The target is a toxin from Cyanobacteriota, possibly a single domain of it.

Target sequence: MTAQFRLTEPAIQDIEQIADYIARQSGLDRADRFLNKLDAKFAKIAQFPNLGRQRDEILPGLRSLPMDNYLILYMVIGQDVEIFRVVSGYRDLSVLFTDADD

Starting nanobody sequence: QVQLQESGGGLVQPGGSLRLSCAASGRISSISFMSWFRQAPGKEREFVAVAYLGSDATFYADSVQGRFTVSRDDAKNTVYLQMNSLKPEDTAVYYCAILDLGSPRLGLKYWGQGTQVTVSA

Predicted starting complex, target first:
């Protein structure tokens, strides 16, 4: 009955890079707390998939949800939530998604 | 770089069918979305359908639900749009687009040149 979440390989790579950065800057305990907080947020998104802001201008069905200085990009796929990326939230997403015509 | 080539457009009578193809060349990650959009003269471009390449998931605009079907051939990196029960309001240039959420540059979007679909009264 409970909706689940799945992480894509790029999302896993994003999380690992962030956790490694935090560990180098602030220690392993701080990185572990970040990972636990992030996992709890993913579980909350699975329970309440409409929490994130709609980003239909990028892709219909795409949503973003902030956590700390990061944005979680996700979509409902079937009955579950797929976490696509975890990226820095200091940048406007429209600037990050560019047409590849150039 | 990814290149997109649409084909299969043409002139068809109301109630008829067409199958559009979108062939992609180049490297595409598993978290890419191959989408169909359309633009009628004097109107804004609108979403039609999308296939998520990471699963069997597909999504449709309400206006085409039940009439259009997206399918794909992963070996050919090709997505198809089967359009049935066509109506004059389906007349538009149909564009294929890819949004690759797995690229290192986060979410590069690629567009095809478009193919004309005309449903004559």
């Amino acid at each position: 009955m409970t909706a689940q979440f799945r992480l894509t390989e790029p999302a896993i790579q994003d999380i690992e890079q962030i956790a490694d950065y935090i560990a180098r800057q602030s220690g392993l305990d701080r990185a572990d707390r970040f990972l636990n907080k992030l996992d709890a947020k993913f579980a909350k998104i699975a329970q309440f998939p409409n929490l994130g802001r709609q980003r239909d201008e990028i892709l219909p069905g795409l949503r973003s949800l902030p956590m700390d200085n990061y944005l979680i990009l996700y979509m409902v796929i079937g009955q579950d939530v797929e976490i696509f990326r975890v990226v820095s939230g200091y940048r406007d997403l429209s600037v990050l998604f560019t047409d590849a015509d150039d | 770089q990814v290149q997109l080539q649409e084909s299969g457009g043409g002139l068809v009578q109301p109630g008829g069918s067409l199958r559009l193809s979108c062939a992609a060349s180049g490297r595409i990650s598993s978290i890419s979305f191959m989408s169909w959009f359309r633009q009628a003269p004097g109107k804004e471009r609108e979403f039609v359908a999308v296939a998520y390449l990471g699963s069997d998931a597909t999504f449709y605009a309400d206006s085409v639900q039940g009439r259009f079907t997206v399918s794909r051939d992963d070996a050919k990196n090709t997505v198809y749009l089967q359009m049935n029960s066509l109506k004059p309001e389906d007349t538009a240039v149909y564009y294929c687009a890819i949004l690759d959420l797995g690229s290192p540059r986060l979410g590069l979007k690629y567009w095809g040149q478009g193919t004309q679909v005309t449903v004559s009264a």

Every structure and every verdict on binding here comes from a prediction, and none from a measurement.

## Round 1: L106M

Is L106M likely to improve, impair or maintain binding? It is predicted to maintain it, so the starting design remains the incumbent, the best so far.

In CDR3, leucine 106 rests against target R85, V87, L96 and F97. Methionine keeps these contacts and also reaches target L73, while binder K109 loses its hydrogen bond to the backbone of target I58. The gain and the loss may cancel.

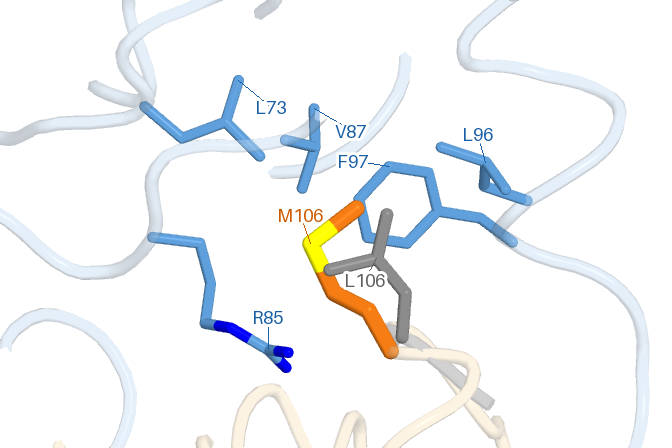
L106M, with the old side chain in gray, the new one in orange, and target L73, R85, V87, L96 and F97 in blue. These views use one predicted model apiece and draw its polar contacts as dashes; the text counts only contacts that most of the models share.

## Round 2: G107Q

Would G107Q help or hurt the interaction with the target? Neither, really, according to the prediction, and the incumbent stays.

This CDR3 glycine only grazes target F97 and T98. Glutamine makes a backbone-to-backbone hydrogen bond with target L96, while binder I31 loses contact with target F84. The added side chain appears to contribute little itself.

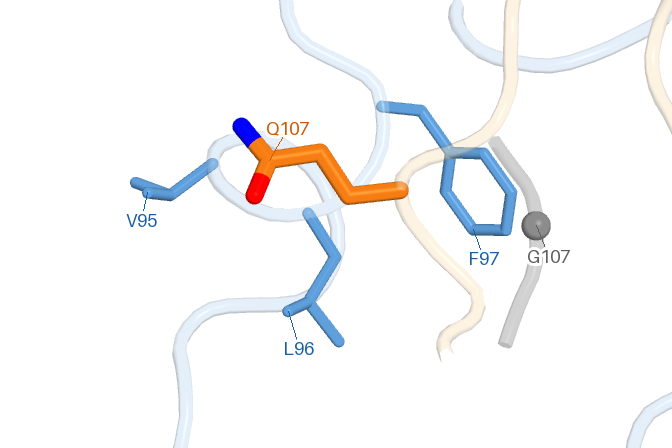
G107Q near target V95, L96 and F97, with the old binder overlaid on the new model.

## Round 3: L101Y

Can I order L101Y without worrying about losing binding? No, predicted binding drops sharply, and the edit is discarded.

Leucine 101 in CDR3 sits against target F84 and F97, and its backbone hydrogen-bonds to target R85. With tyrosine, the binder cannot be placed reliably. A larger ring with a polar tip plausibly does not fit this hydrophobic spot.

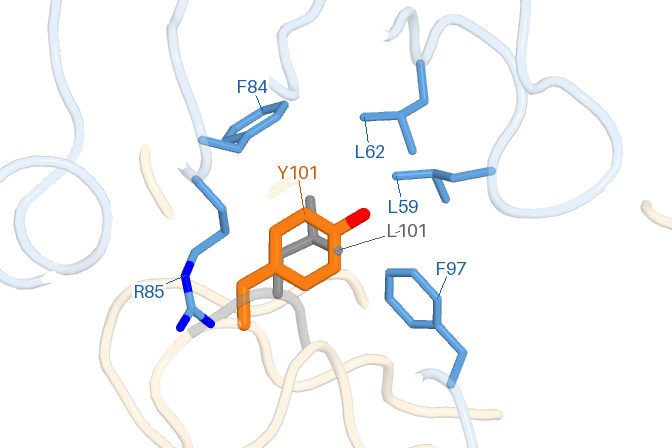
L101Y with target L59, L62, F84, R85 and F97.

## Round 4: S103R

What does S103R do to binding? It leaves predicted binding about the same and is not carried forward.

Serine and arginine at this CDR3 position both hydrogen-bond to target R85 through the backbone. That bond needs no particular side chain, which probably explains why so large a change is tolerated.

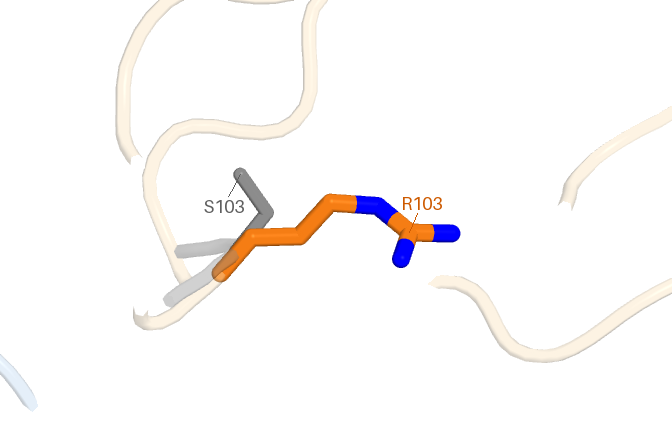
S103R, with no target residue near enough to be drawn.

## Round 5: G107N

Should G107N improve, impair or maintain binding? It is expected to maintain it, and the incumbent keeps glycine.

Asparagine trades this CDR3 position's faint contact with target F97 and T98 for an equally faint one with target L96. Its amide finds no hydrogen-bond partner on the target.

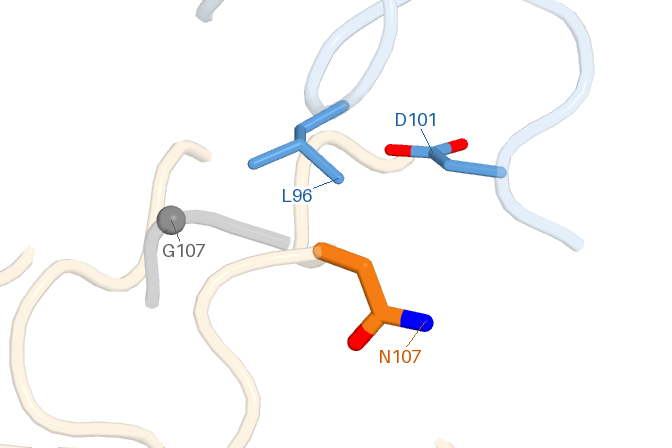
G107N near target L96 and D101, with the old binder superimposed on the new model.

## Round 6: K109R

Would K109R help or hurt the interaction? It is predicted to help, and this design becomes the incumbent.

Lysine 109 in CDR3 hydrogen-bonds to the backbone of target I58 and pairs backbone to backbone with target A100. Arginine preserves both and adds a backbone bond to target T98, as does binder G107. Its broad guanidinium group may anchor the loop so that the two main chains line up better.

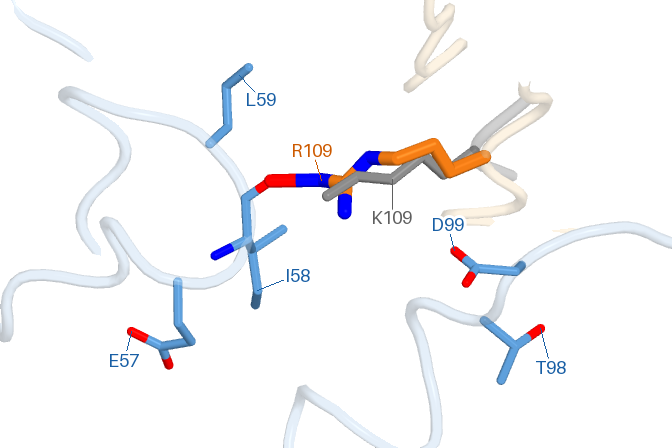
K109R with target E57, I58, L59, T98 and D99.

## Round 7: R109G

Can I order R109G without risking binding? No, binding is predicted to drop, so arginine stays.

Glycine loses the hydrogen bonds to target I58, T98 and A100 and merely brushes target L96 and F97. Its neighbours suffer too: binder G107, Y110 and W111 lose their respective interactions with target T98, A100 and D99. This suggests that the side chain at 109 steadies the whole end of CDR3.

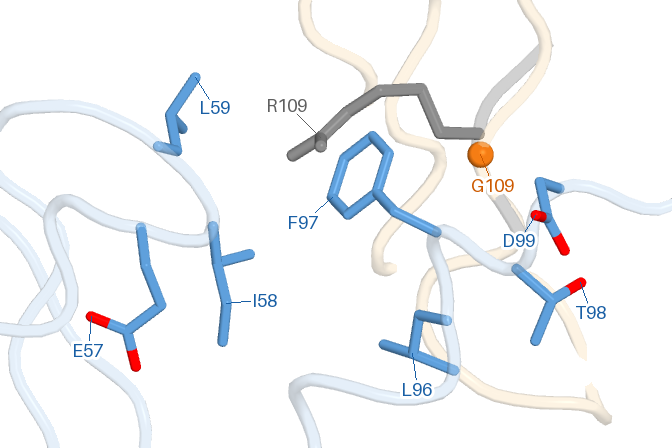
R109G with target E57 to L59 and L96 to D99.

## Round 8: L99R

How does L99R affect binding? It severely impairs predicted binding and is dropped.

Leucine 99 in CDR3 lies against target L59 and F97, whereas the arginine variant yields no dependable complex. The likely difficulty is burying a long, charged side chain among hydrophobic ones.

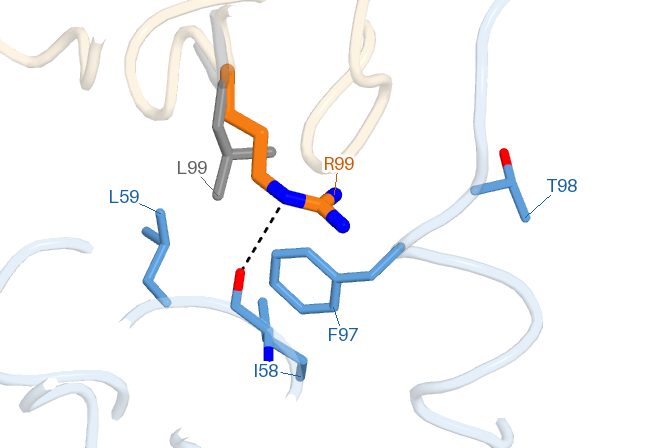
L99R with target I58, L59, F97 and T98.

## Round 9: G102F

Would you expect G102F to improve, impair or maintain binding? It is predicted to impair it greatly, and the incumbent stands.

Glycine 102 in CDR3 makes only glancing contact with target P10 and R85. With phenylalanine, no convincing bound arrangement emerges. The ring may lack room, or the loop may need a backbone shape that glycine adopts most easily. Sparse contact need not mean spare space.

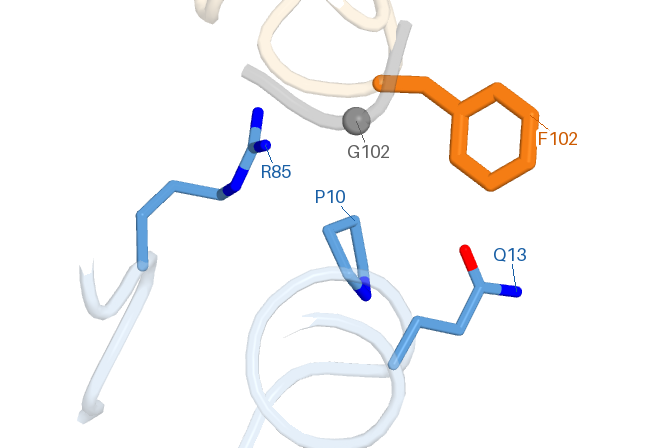
G102F with target P10, Q13 and R85.

## Round 10: L108T

Does L108T help or hurt the interaction? Neither, in the model, so leucine is retained.

Leucine 108 in CDR3 skims target T98 and A100. Threonine settles more closely against target A100 without a clear benefit, suggesting that this side chain is peripheral.

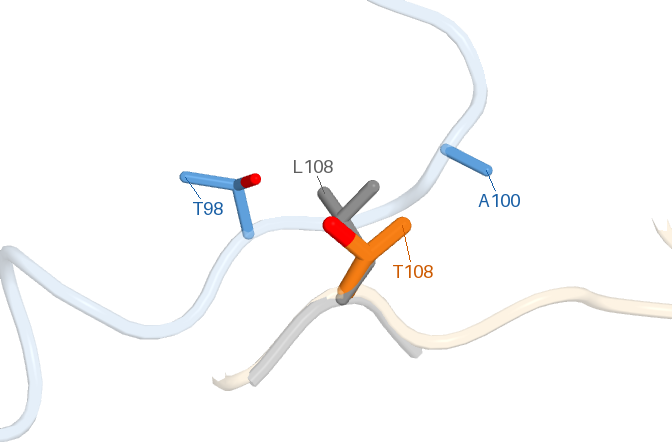
L108T with target T98 and A100.

## Round 11: L106M

With K109R in place, can I order L106M without fear of losing binding? Yes, binding is predicted to improve, and the edit joins the incumbent.

Leucine here contacts target R85, V87 and F97. Methionine keeps target R85 and V87, adds L73 and L96, and loses F97, although later models of this design show F97 in place of L96. Its longer, flexible chain seems to suit this largely hydrophobic patch. The same edit is neutral in round 1, so the benefit appears to depend on binder R109, perhaps because arginine holds the loop steady.

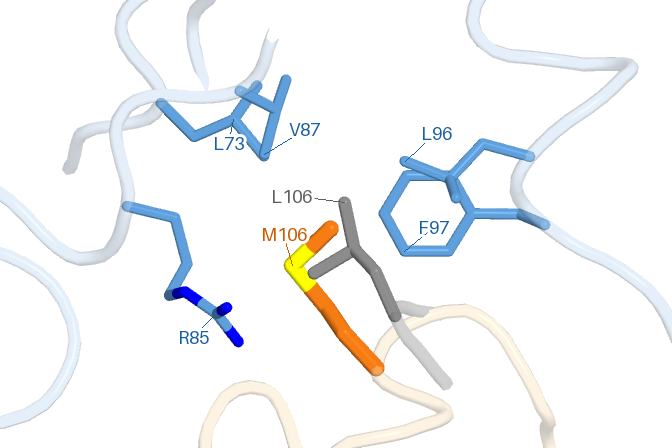
L106M among target L73, R85, V87, L96 and F97.

## Round 12: I31V

What does I31V do to binding? It enhances predicted binding and is carried forward with K109R/L106M.

Isoleucine 31 in CDR1 touches target T8 and P10. Valine holds both and restores the contact with target F84 seen in the starting design. Being a carbon smaller, it may let the loop sit more snugly.

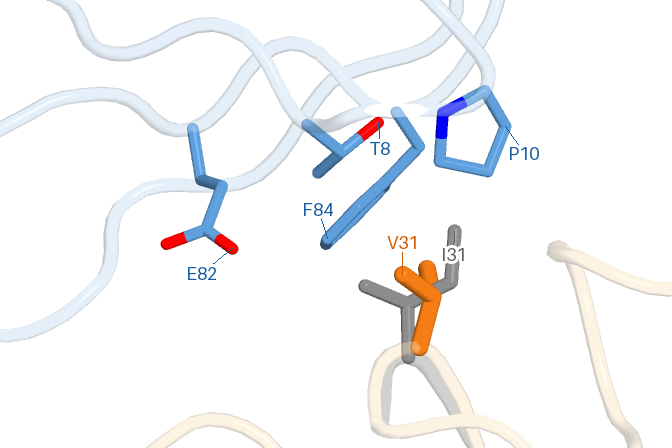
I31V with target T8, P10, E82 and F84.

## Round 13: M106G

Is M106G likely to improve, impair or maintain binding? It is predicted to impair it, so methionine stays.

Glycine gives up the packing against target L73, R85, V87 and F97, making only a backbone hydrogen bond to R85. Binder W111 also loses its hold on target D99. New contacts, from binder F59 to target I77 and from binder G107 to target L96, apparently cannot make up for these losses.

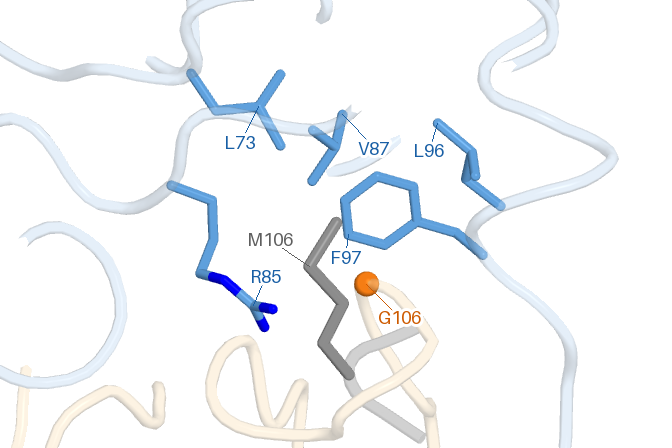
M106G with target L73, R85, V87, L96 and F97.

## Round 14: L99M

Would L99M help or hurt the interaction? It is predicted to hurt, and leucine is kept.

In the incumbent, this CDR3 leucine leans on target F97. Methionine also reaches target I58 and L59, and binder L101 gains contact with target L59. The contacts therefore do not explain the decline, though ordering a more flexible side chain may carry a cost.

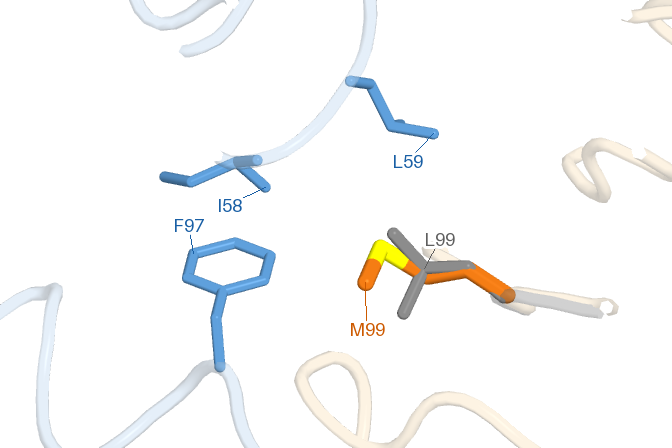
L99M with target I58, L59 and F97.

## Round 15: M106Q

Can I order M106Q and count on keeping binding? No, predicted binding falls steeply, and the incumbent is unchanged.

Glutamine is about as long as methionine, yet it abandons target L73, V87 and F97 and hardly meets target R85 and L96. Binder G107 also loses its backbone bond to target T98. Since even glycine costs less, a polar amide seems to suit this patch worse than an empty space does.

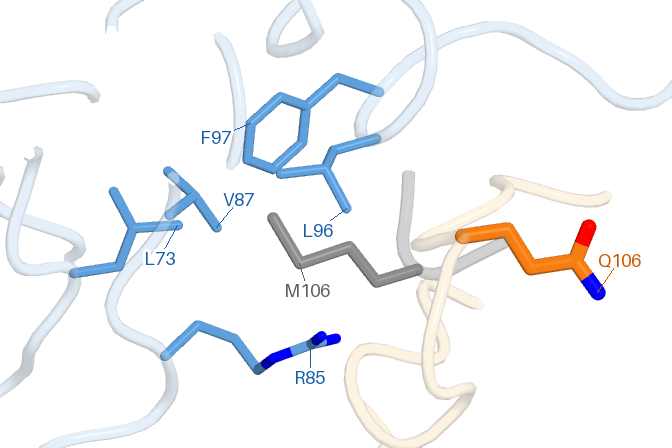
M106Q with target L73, R85, V87, L96 and F97.

## Round 16: Y110A

What effect does Y110A have on binding? It weakens predicted binding, so tyrosine remains.

At the end of CDR3, tyrosine 110 lies against target A100, which alanine scarcely reaches. No other contact changes, so the surface covered by the ring probably matters.

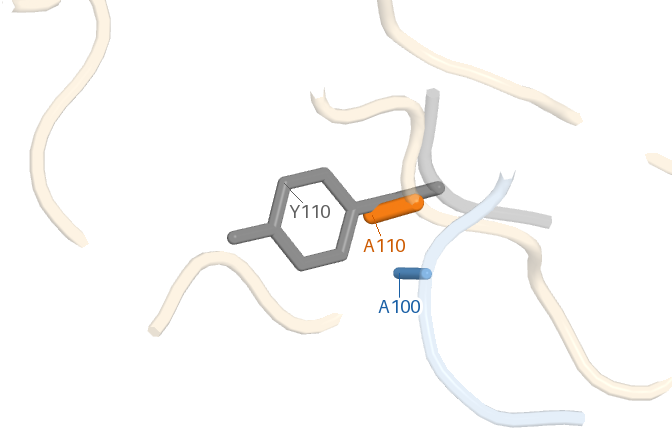
Y110A beside target A100.

## Round 17: Y52R

Should Y52R improve, impair or maintain binding? It is expected to impair it heavily and is not adopted.

Tyrosine 52 in CDR2 fits against target I77, E82 and F84 and hydrogen-bonds to E82. Arginine forms a salt bridge with target E82 but loses the packing, while binder F59 picks up target P60 and G61. Pairing charges is apparently a poor substitute for the ring's fit.

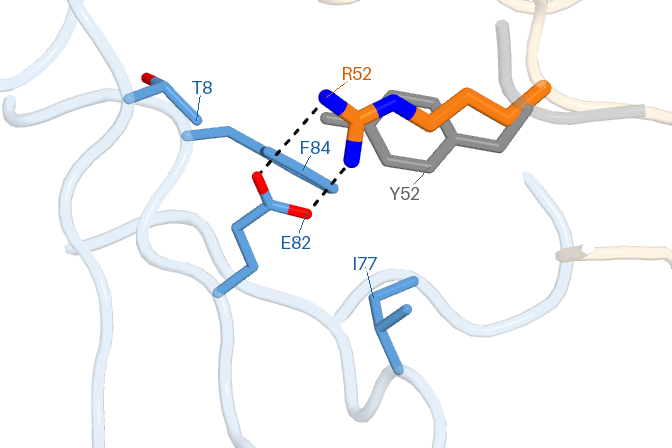
Y52R with target T8, I77, E82 and F84.

## Round 18: G107Q

Would G107Q help or hurt the present incumbent? It is predicted to hurt badly, and glycine stays.

Glycine 107 now bonds backbone to backbone with target T98. Glutamine loses that bond and rests on target L96 instead. Binder R109 also loses its bond to target T98, and binder M106 parts from target V87. The edit is neutral in round 2, before the T98 bonds exist, so the loop's newer arrangement seems to rely on glycine.

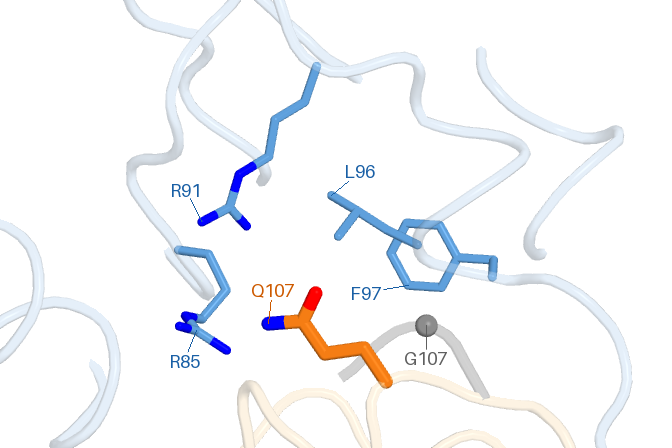
G107Q with target R85, R91, L96 and F97.

## What this target wants

The best design is I31V/L106M/K109R. Its predicted binding is far better than that of the starting design, with moderate confidence in the modelled interface.

Final sequence: QVQLQESGGGLVQPGGSLRLSCAASGRISSVSFMSWFRQAPGKEREFVAVAYLGSDATFYADSVQGRFTVSRDDAKNTVYLQMNSLKPEDTAVYYCAILDLGSPRMGLRYWGQGTQVTVSA

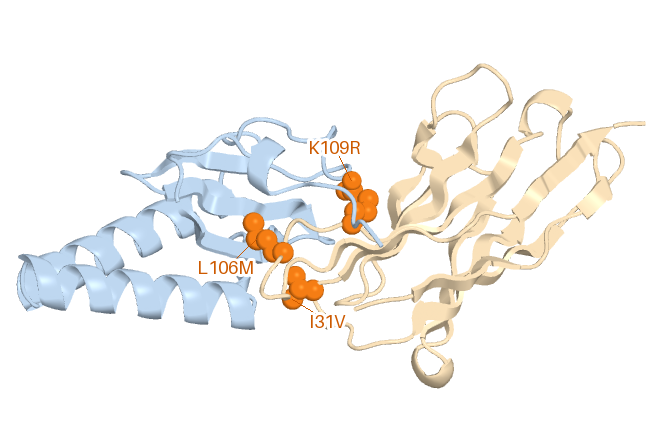
The final complex, with the target in pale blue, the binder in pale orange and the side chains that differ from the start as orange spheres.

The predictions favor a CDR3 that lays well-fitted hydrophobic side chains around target F84, V87 and F97: leucine at binder positions 99 and 101, and methionine at 106, reaching target L73. They also favor backbone pairing with target T98 and A100, supported by binder R109 and G107, with the ring of binder Y110 alongside.

Outside CDR3, they prefer valine to isoleucine at binder position 31, and tyrosine at 52, which offers both packing and a hydrogen bond. Binder F33, F47, A57, F59 and W111 also contact the target, but no edit tests them. Binder positions 103 and 108 each tolerate the one substitution tried.

The predictions disfavor arginine or methionine at binder position 99, aromatic bulk at 101 or 102, a polar side chain at 106, trimming 106, 109 or 110, and trading the ring at 52 for a salt bridge. They also show that an edit that is neutral in one design can help or harm once a neighbour changes, as L106M and G107Q do.